# Reading a nanobody interface on Candida Protein PBDC1 homolog

An arginine in a loop of Protein PBDC1 homolog, from Candida, offers a binder both a positively charged side chain and a backbone available for hydrogen bonding. Nearby, helices and the same loop contribute a patch of nonpolar and polar side chains.

Target sequence: MSEFIVGGQAIDPEKAENMEEIEMQFAVKAVHQAETYWSLLEKVPGSQLRLTKYDDDIFSKLLLDFPEFKEKSAAASINEDEMKSSQGKAKWRSFIESFSDIEEFNFGTLLRLKADQEYGQDTTMFAVRMQFYAIEIARNRYGLNDWIYESAKKNAEK

Starting nanobody (VHH) sequence: QVQLQESGGGLVQAGGSLRLSCAASGSGFRRMTMDWDRQAPGKQRELVATIDSDGITDYADSVKGRFTISRDNAKNTVYLQMNSLKPEDTAVYYCNAILPLPGGYEADYWGQGTQVTVSS

In silico complex, binder last:
């Protein structure tokens, strides 16, 4: 059994339910992807960032399958219990599979639970790549990530 | 940060021609894919023409043979030559720039648009 450090957090076998859906052997890749994404949010306002060439389709499907995401509060703070519920898992599986042509569509990635927080041990969950794209596209389009750019710009001015 | 400014719109009679320009400020123009989109009142924005960093072009079926997209990397400018204009070409035309970023991400920039009106 391998242990991985992800955002300062060791991967625990008791949390393997998400890892079985995400493929545990890609956890190192998930950390690298999160670090790359974070560095880009510091350099480019999230509202000007495309995550895929299919962003419009992903966002449209998100709003169709999960109408609550029409409200930016749903993207701002993720309801982890709902996502992990039996109904939530089935809806997300259907969503994810509709994008099976996208490279790495089902790979593991890291998702911040709240848009106003940095990656960290208590602020991060494992997610499937398509869940990450859907939620982060919504966050970016609603302007919920722009503070990261503004914070980085302010710090660089010191 | 990239800023885009369109120009060259106006009123023209059907059958006429217009040339739109989009000037880009900032860095990275040579690496950008440049698009022209248009939006008529009450309709969704649609892609009209695209030109990638290698100069490869593509067009919407409705404008093929009439419109030509081109770019001048020395002037950081993309053009849309519109010939044989029709009343249905009436729209606000938007310049869009797509800049590749590490990790497969992209930055997406839009201009404010320029009005093209084709009278019958």
């Amino acid at each position: 059994m391998s242990e991985f450090i992800v955002g300062g957090q060791a991967i625990d076998p008791e949390k393997a339910e998400n890892m079985e859906e995400i493929e545990m052997q890609f956890a190192v890749k998930a950390v690298h992807q999160a670090e790359t994404y974070w560095s880009l949010l510091e350099k480019v306002p999230g509202s000007q960032l495309r995550l895929t060439k299919y962003d419009d389709d992903i966002f449209s499907k998100l709003l169709l399958d999960f109408p609550e995401f029409k409200e930016k509060s749903a993207a701002a703070s993720i309801n982890e219990d709902e996502m992990k519920s039996s109904q939530g898992k089935a809806k997300w599986r259907s969503f994810i599979e509709s994008f099976s042509d996208i490279e790495e569509f089902n790979f593991g990635t890291l998702l911040r639970l709240k848009a106003d927080q940095e990656y960290g041990q208590d602020t991060t969950m494992f997610a499937v790549r398509m869940q990450f794209y859907a939620i982060e596209i919504a966050r970016n389009r609603y302007g919920l990530n722009d503070w990261i750019y503004e914070s980085a710009k302010k710090n660089a001015e010191k | 940060q990239v800023q885009l400014q369109e120009s060259g719109g106006g009123l023209v009679q059907a059958g006429g021609s217009l040339r739109l320009s989009c000037a880009a400020s900032g860095s990275g123009f040579r690496r950008m894919t440049m698009d022209w989109d248009r939006q008529a009142p009450g309709k969704q924005r649609e892609l009209v023409a695209t030109i990638d960093s290698d100069g490869i072009t593509d067009y919407a079926d409705s404008v093929k043979g009439r419109f030509t997209i081109s770019r001048d990397n020395a002037k950081n400018t993309v053009y849309l030559q519109m010939n044989s204009l029709k009343p249905e070409d009436t729209a606000v035309y938007y310049c869009n720039a797509i800049l590749p970023l590490p990790g497969g991400y992209e930055a997406d920039y839009w201009g404010q648009g320029t009005q093209v009106t084709v009278s019958s």

All structures and outcomes here are computed predictions, and none has been checked by experiment. Residues are numbered sequentially along each chain, not by an antibody scheme.

The starting binder meets the target through its CDR3 loop. Its Leu101 and Tyr105 lie against the target's Leu40, while its Ile98, Glu106 and Asp108 gather around the target's Arg50. Each candidate is built from, and compared with, the current lead, meaning the best design so far. Changed positions always belong to the binder and lie in CDR3 unless noted.

## G104R

Gly104 only grazes the target's Leu51. Predicted binding by the G104R variant trails that of the current lead, the starting design. The variant cannot be placed reliably on the target, perhaps because the loop needs glycine's small size or flexibility here.

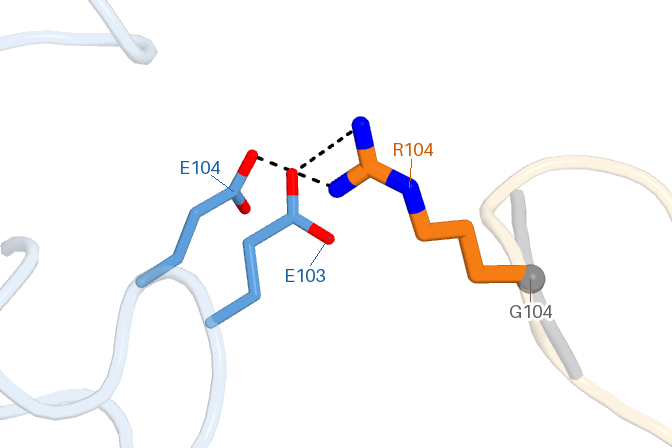
G104R beside the target's Glu103 and Glu104, with the old side chain gray, the new one orange and target residues blue. Only one of the repeated predictions is pictured each time, with dashes for its possible hydrogen bonds; only those that persist from model to model count as bonds in the text.

## E106G

Glu106 forms a salt bridge and a backbone-to-backbone hydrogen bond with the target's Arg50. The predicted affinity conferred by E106G exceeds that of the current lead, and the change is carried forward. The backbone bond survives, while this salt bridge disappears, as does the packing of the binder's Tyr109 on the target's Gln48. Lost contacts do not explain a gain, but glycine may let the backbone settle more comfortably.

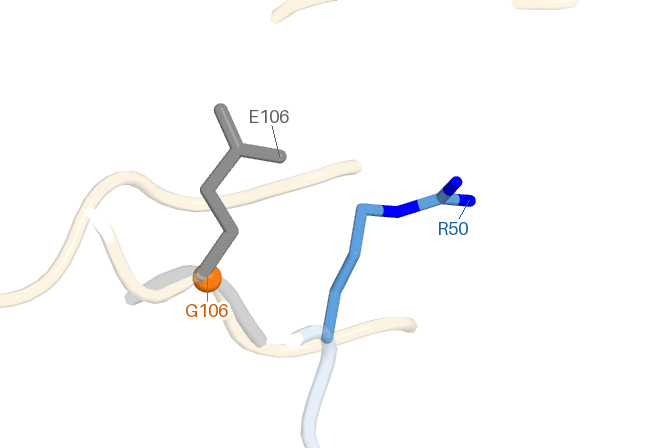
E106G beside the target's Arg50.

## L101K/G104Y

Leu101 rests on the target's Leu40, and Gly104 brushes its Leu51. If the binder takes on L101K/G104Y, its engagement with the target is predicted to be severely impaired. No dependable binding geometry emerges. Either the charge at a nonpolar contact or the bulk replacing glycine could be responsible.

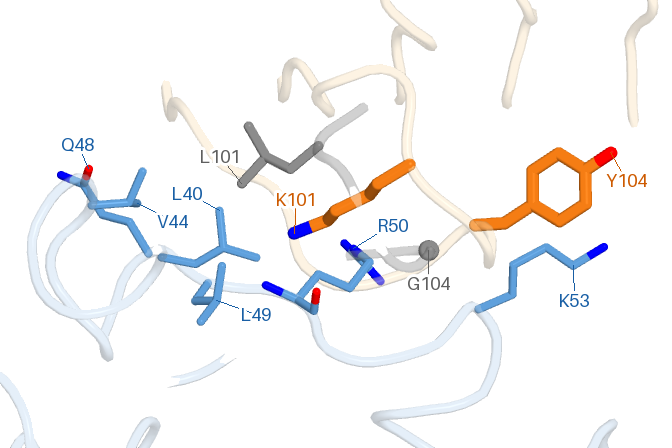
L101K/G104Y laid onto the earlier design's pose, near the target's Leu40, Val44, Arg50 and Lys53.

## R31S/G103E/A107K/D108E

Arg31, in CDR1, and Gly103 make no lasting target contact, and Ala107 skims the target's Val44 and Gln48. Asp108 packs against the target's Gln48, hydrogen-bonds to it backbone to backbone, and forms a salt bridge with its Arg50. Modelled binding by the R31S/G103E/A107K/D108E variant surpasses that of the current lead, so all four changes stay.

Ser31 makes no steady contact, but Glu103 now packs on the target's Thr36 and Lys107 on its Val44. Glu108 keeps the backbone bond and salt bridge, and shifts its packing to Arg50. Elsewhere, the binder's Asp35 gains a salt bridge to Arg50, although its Arg45 comes near the target's like-charged Arg141. Longer side chains plausibly fill out the interface, but no single change can take the credit.

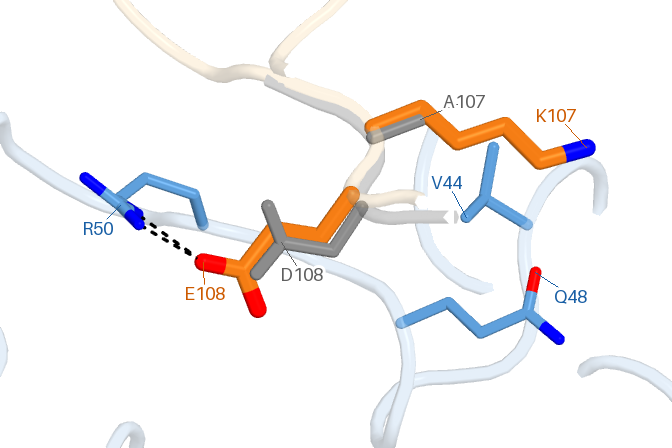
D108E and A107K with the target's Val44, Gln48 and Arg50.

## S53K/I56S

Ser53 and Ile56, both in CDR2, have no steady contact with the target. The computed affinity conferred by S53K/I56S exceeds that of the current lead, and this pair is retained. Neither new residue makes a steady contact either, so the interface does not explain the gain.

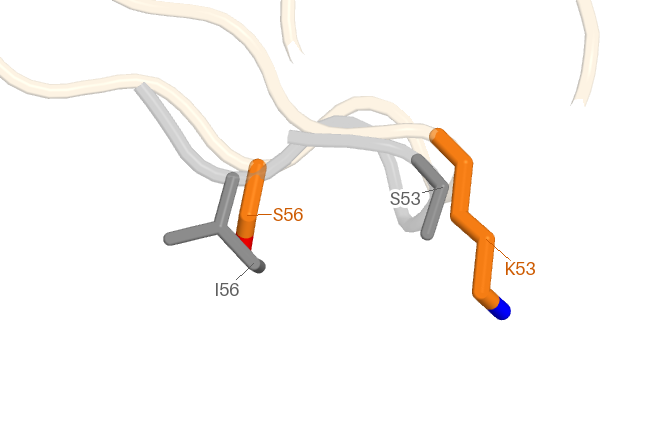
S53K/I56S, with no target residue close enough to be drawn.

## L101F/Y105A

Leu101 contacts the target's Leu40. Tyr105 packs against the target's Tyr37, Leu40 and Leu51 and hydrogen-bonds to its Gln33. With L101F/Y105A, engagement is expected to be far weaker than in the current lead. The binder's placement becomes uncertain. Alanine probably leaves a gap where the ring sat, though phenylalanine may also fit poorly at 101.

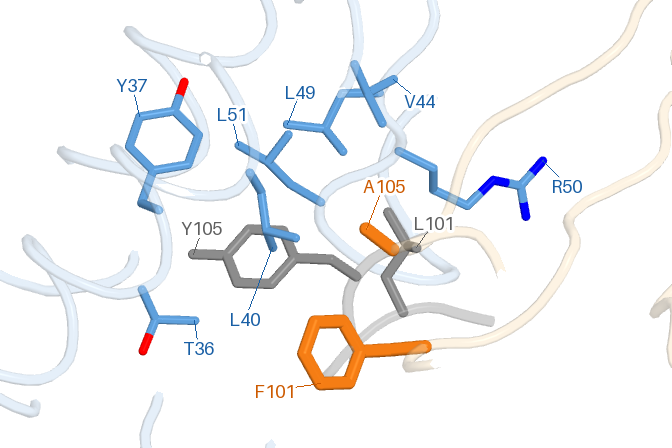
L101F/Y105A superimposed on the earlier design's pose, near the target's Tyr37, Leu40 and Leu51.

## Y105F

Tyr105 offers its ring to the target's nonpolar patch and its hydroxyl to the target's Gln33. Predicted binding by the Y105F variant falls far behind that of the current lead. Phe105 still packs on Tyr37, Leu40 and Leu51, but the hydrogen bond is gone. Since only the hydroxyl is removed, this comparison suggests that the bond matters greatly.

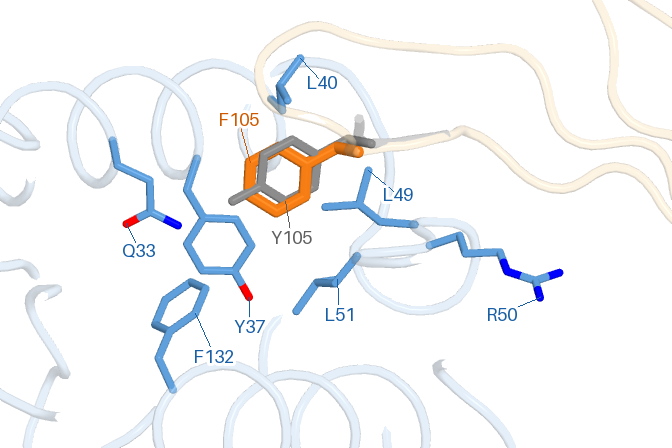
Y105F among the target's Gln33, Tyr37, Leu40, Leu51 and Phe132.

## G106E

Gly106 holds the target's Arg50 through a backbone hydrogen bond, and G106E restores the starting residue. The affinity predicted for G106E trails that of the current lead by a wide margin. No trustworthy arrangement is found, although the starting design accommodated this glutamate. With the binder's Asp35 and Glu108 now paired with Arg50, another acid may crowd the site.

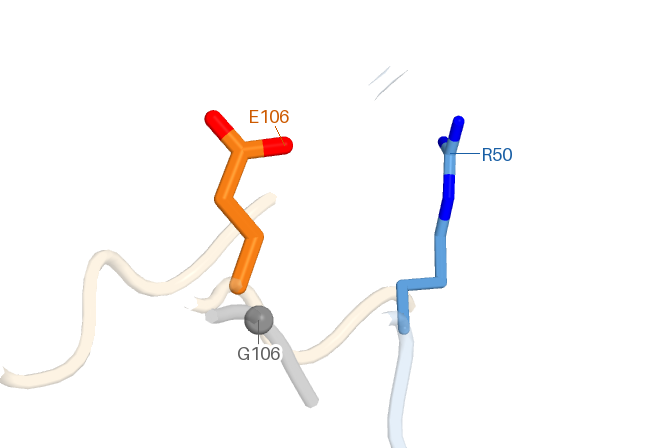
G106E next to the target's Arg50.

## Y105T

Tyr105 spans the target's Tyr37, Leu40 and Leu51 to reach its Gln33. If the binder takes on Y105T, its modelled engagement is greatly impaired. The docking is unresolved. Threonine has a hydroxyl, but is probably too short to deliver it to Gln33 or replace the ring's packing.

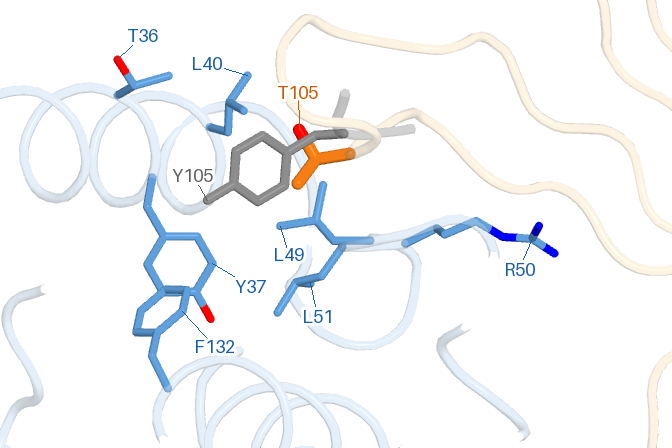
Y105T overlaid on the earlier design's pose, near the target's Tyr37, Leu40 and Leu51.

## I98N/P102A/G104S/Y105N

Ile98 packs on the target's Arg50, Pro102 and Gly104 lightly touch its Leu40 and Leu51 respectively, and Tyr105 occupies the patch beside its Gln33. Computed binding by the I98N/P102A/G104S/Y105N variant lies far below that of the current lead. No clear binding mode remains. Losing the tyrosine could suffice, given the earlier results, but the four effects cannot be separated.

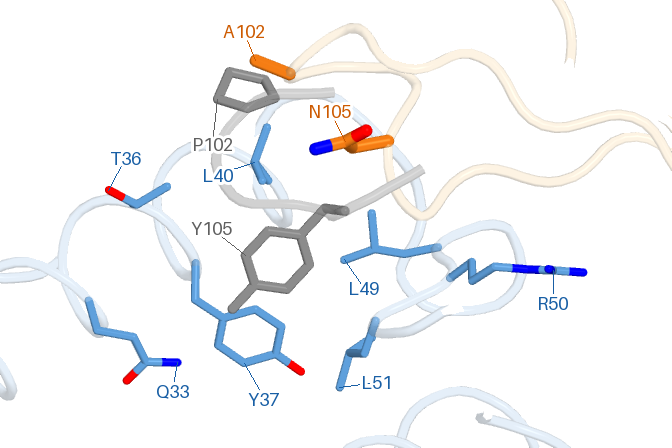
Y105N and P102A laid onto the earlier design's pose, near the target's Gln33, Tyr37, Leu40 and Leu51.

## I98V/P102V

Ile98 leans on the target's Arg50, while Pro102 just reaches its Leu40. The expected affinity conferred by I98V/P102V trails that of the current lead. Yet Val98 still packs on Arg50, Val102 packs on Leu40, and the binder's Glu103 gains a hydrogen bond to the target's His32. These contacts do not account for the decline, which may reflect the loss of proline's rigidity or the shorter side chain at 98.

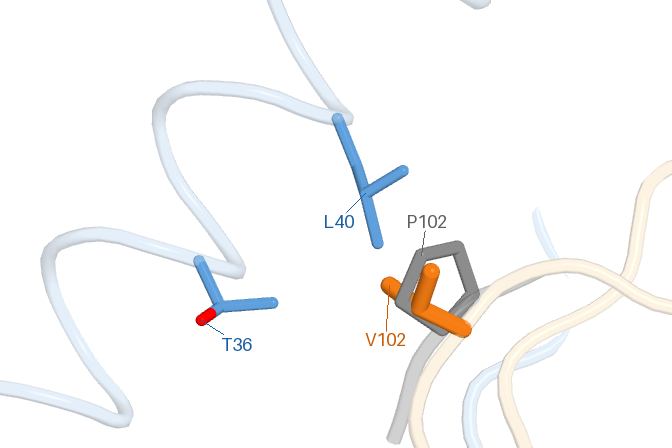
P102V with the target's Thr36 and Leu40.

## L101K

Leu101 meets the target's Leu40, one nonpolar side chain against another. If the binder takes on L101K alone, its engagement is predicted to drop sharply. The variant finds no reliable position. The lysine is thus damaging without G104Y, probably because a charged group is costly to shield from water beside leucine.

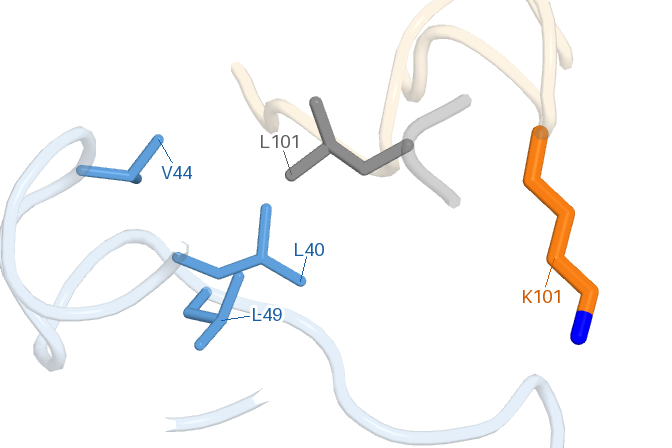
L101K superimposed on the earlier design's pose, near the target's Leu40, Val44 and Leu49.

## G106D

Gly106 pairs its backbone with that of the target's Arg50. Modelled binding by the G106D variant trails that of the current lead badly. Its orientation on the target is uncertain. A shorter acid does not solve the problem seen with glutamate, which suggests that either the charge or any added bulk is unwelcome.

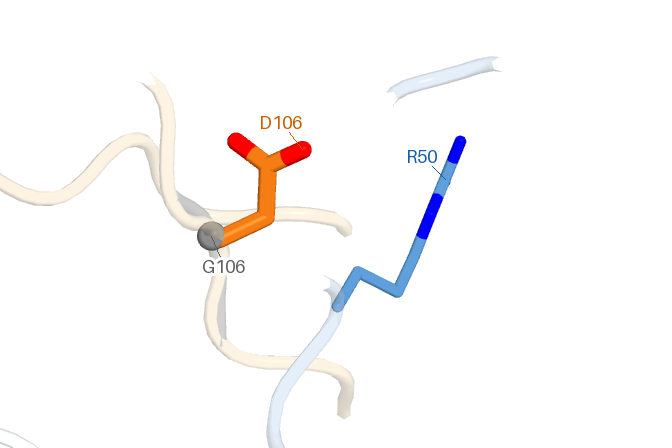
G106D alongside the target's Arg50.

## Y105R

Tyr105 combines packing on the target's Tyr37, Leu40 and Leu51 with a hydrogen bond to its Gln33. The predicted affinity conferred by Y105R is far below that of the current lead. No convincing complex results. Arginine is long and can donate hydrogen bonds, but its charge and shape probably suit this largely nonpolar patch poorly.

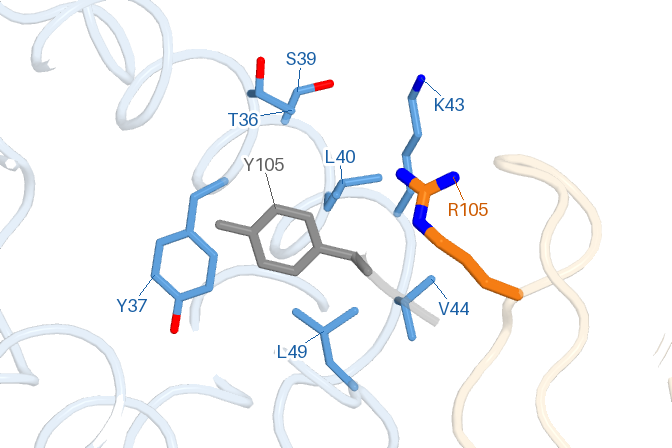
Y105R overlaid on the earlier design's pose, near the target's Tyr37, Leu40 and Lys43.

## E103N

Glu103 lies against the target's Thr36. With E103N, engagement is expected to be weaker than in the current lead. Asn103 makes only glancing contact with Thr36, so glutamate's extra reach probably helps, although its charge may contribute too.

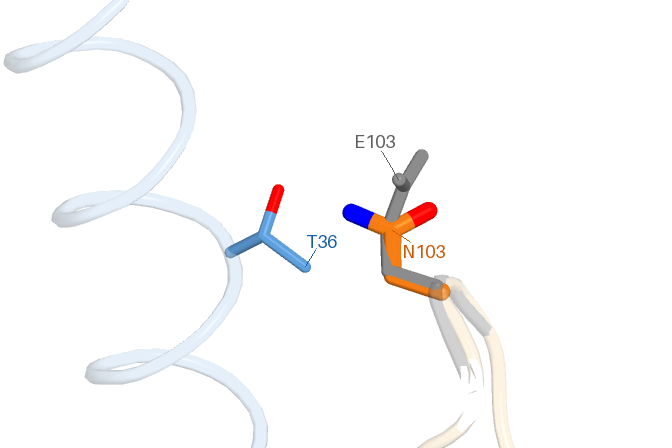
E103N beside the target's Thr36.

## L101E

Leu101 covers part of the target's Leu40. Computed binding by the L101E variant lags far behind that of the current lead. The binder cannot be positioned with confidence. Since both positive and negative charges fare badly, this position appears to need nonpolar character.

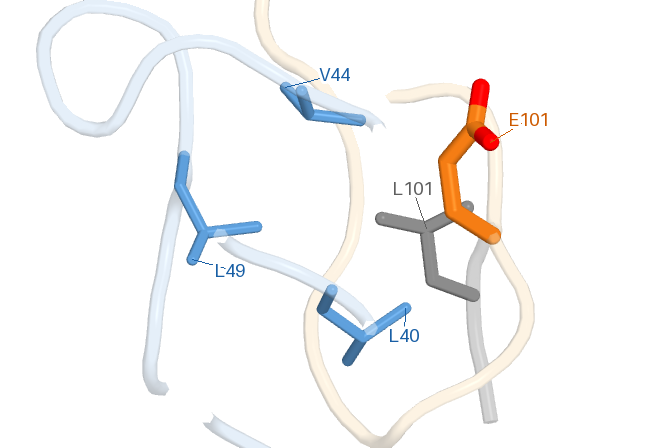
L101E laid onto the earlier design's pose, near the target's Leu40, Val44 and Leu49.

## E103S/G106Y

Glu103 packs on the target's Thr36, and Gly106 bonds to the backbone of its Arg50. The modelled affinity conferred by E103S/G106Y falls far short of that of the current lead. The complex is poorly defined. Serine may lose the reach to Thr36 and tyrosine may obstruct the backbone pairing, but neither change is tested alone.

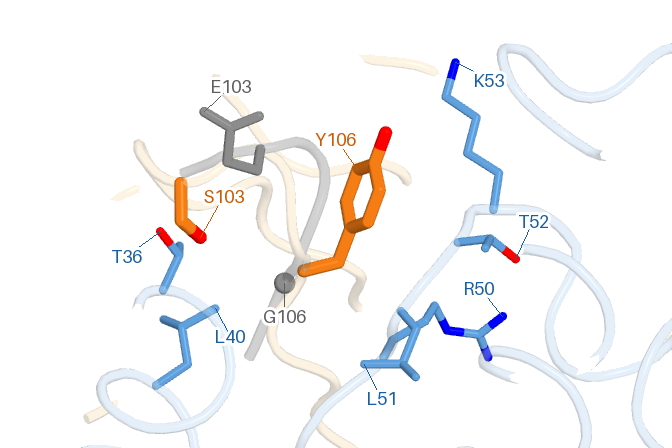
E103S/G106Y near the target's Thr36, Leu40, Arg50 and Leu51.

## L101D/E108D

Leu101 sits on the target's Leu40. Glu108 bonds to the backbone of the target's Gln48, and packs and forms a salt bridge with its Arg50. If the binder takes on L101D/E108D, its engagement is predicted to be heavily impaired. No credible placement is found. Aspartate worked at 108 in earlier leads, so the charge at 101 is the likelier cause.

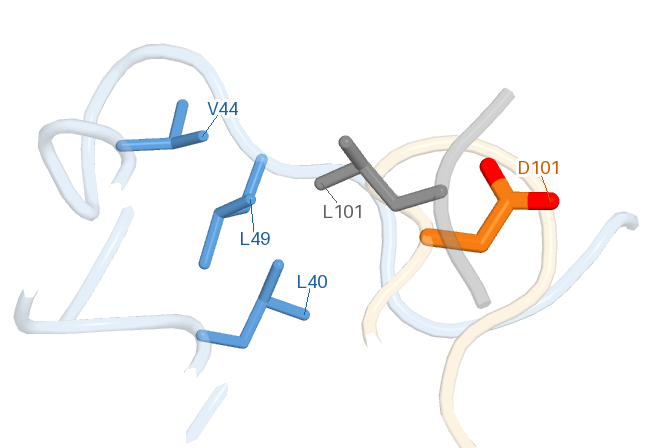
L101D near the target's Leu40, Val44 and Leu49.

## What the predictions favor on this target

The best design overall carries R31S/S53K/I56S/G103E/E106G/A107K/D108E. Its predicted binding is far better than that of the starting design, although its interface is modelled with only moderate confidence.

Final sequence: QVQLQESGGGLVQAGGSLRLSCAASGSGFRSMTMDWDRQAPGKQRELVATIDKDGSTDYADSVKGRFTISRDNAKNTVYLQMNSLKPEDTAVYYCNAILPLPEGYGKEYWGQGTQVTVSS

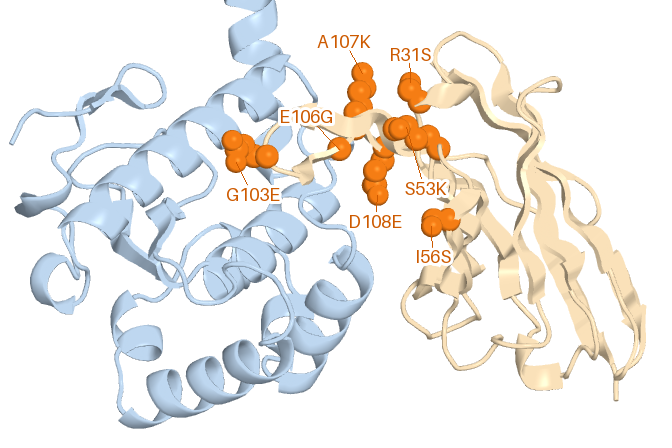
The final complex, with the target pale blue, the binder pale orange and side chains that differ from the start shown as orange spheres.

Beyond the changed positions, the binder's Asn96 hydrogen-bonds to the target's Arg50. In the framework, Gln44 packs on the target's Leu63 and Arg45 forms a salt bridge with its Asp56. Like charges remain close between binder Asp37 and target Asp56, and between binder Arg45 and target Arg141. No candidate changes these binder residues.

On the target's nonpolar patch, the predictions favor tyrosine at binder position 105, with its ring on Tyr37, Leu40 and Leu51 and its hydroxyl bonded to Gln33, and leucine at 101 against Leu40. Around the target's Arg50, they favor glycine at 106 for backbone pairing, with salt bridges supplied by the binder's Asp35 and Glu108 and packing by its Ile98. At the edges, glutamate at 103 reaches the target's Thr36, and lysine at 107 lies on its Val44, though the lysine's own contribution is not isolated.

The predictions argue against replacing Tyr105, even with phenylalanine, and against putting a charge at 101 or an acid at 106. They also favor leaving Gly104 and the Ile98/Pro102 pair as they are, and keeping a long side chain such as glutamate at 103.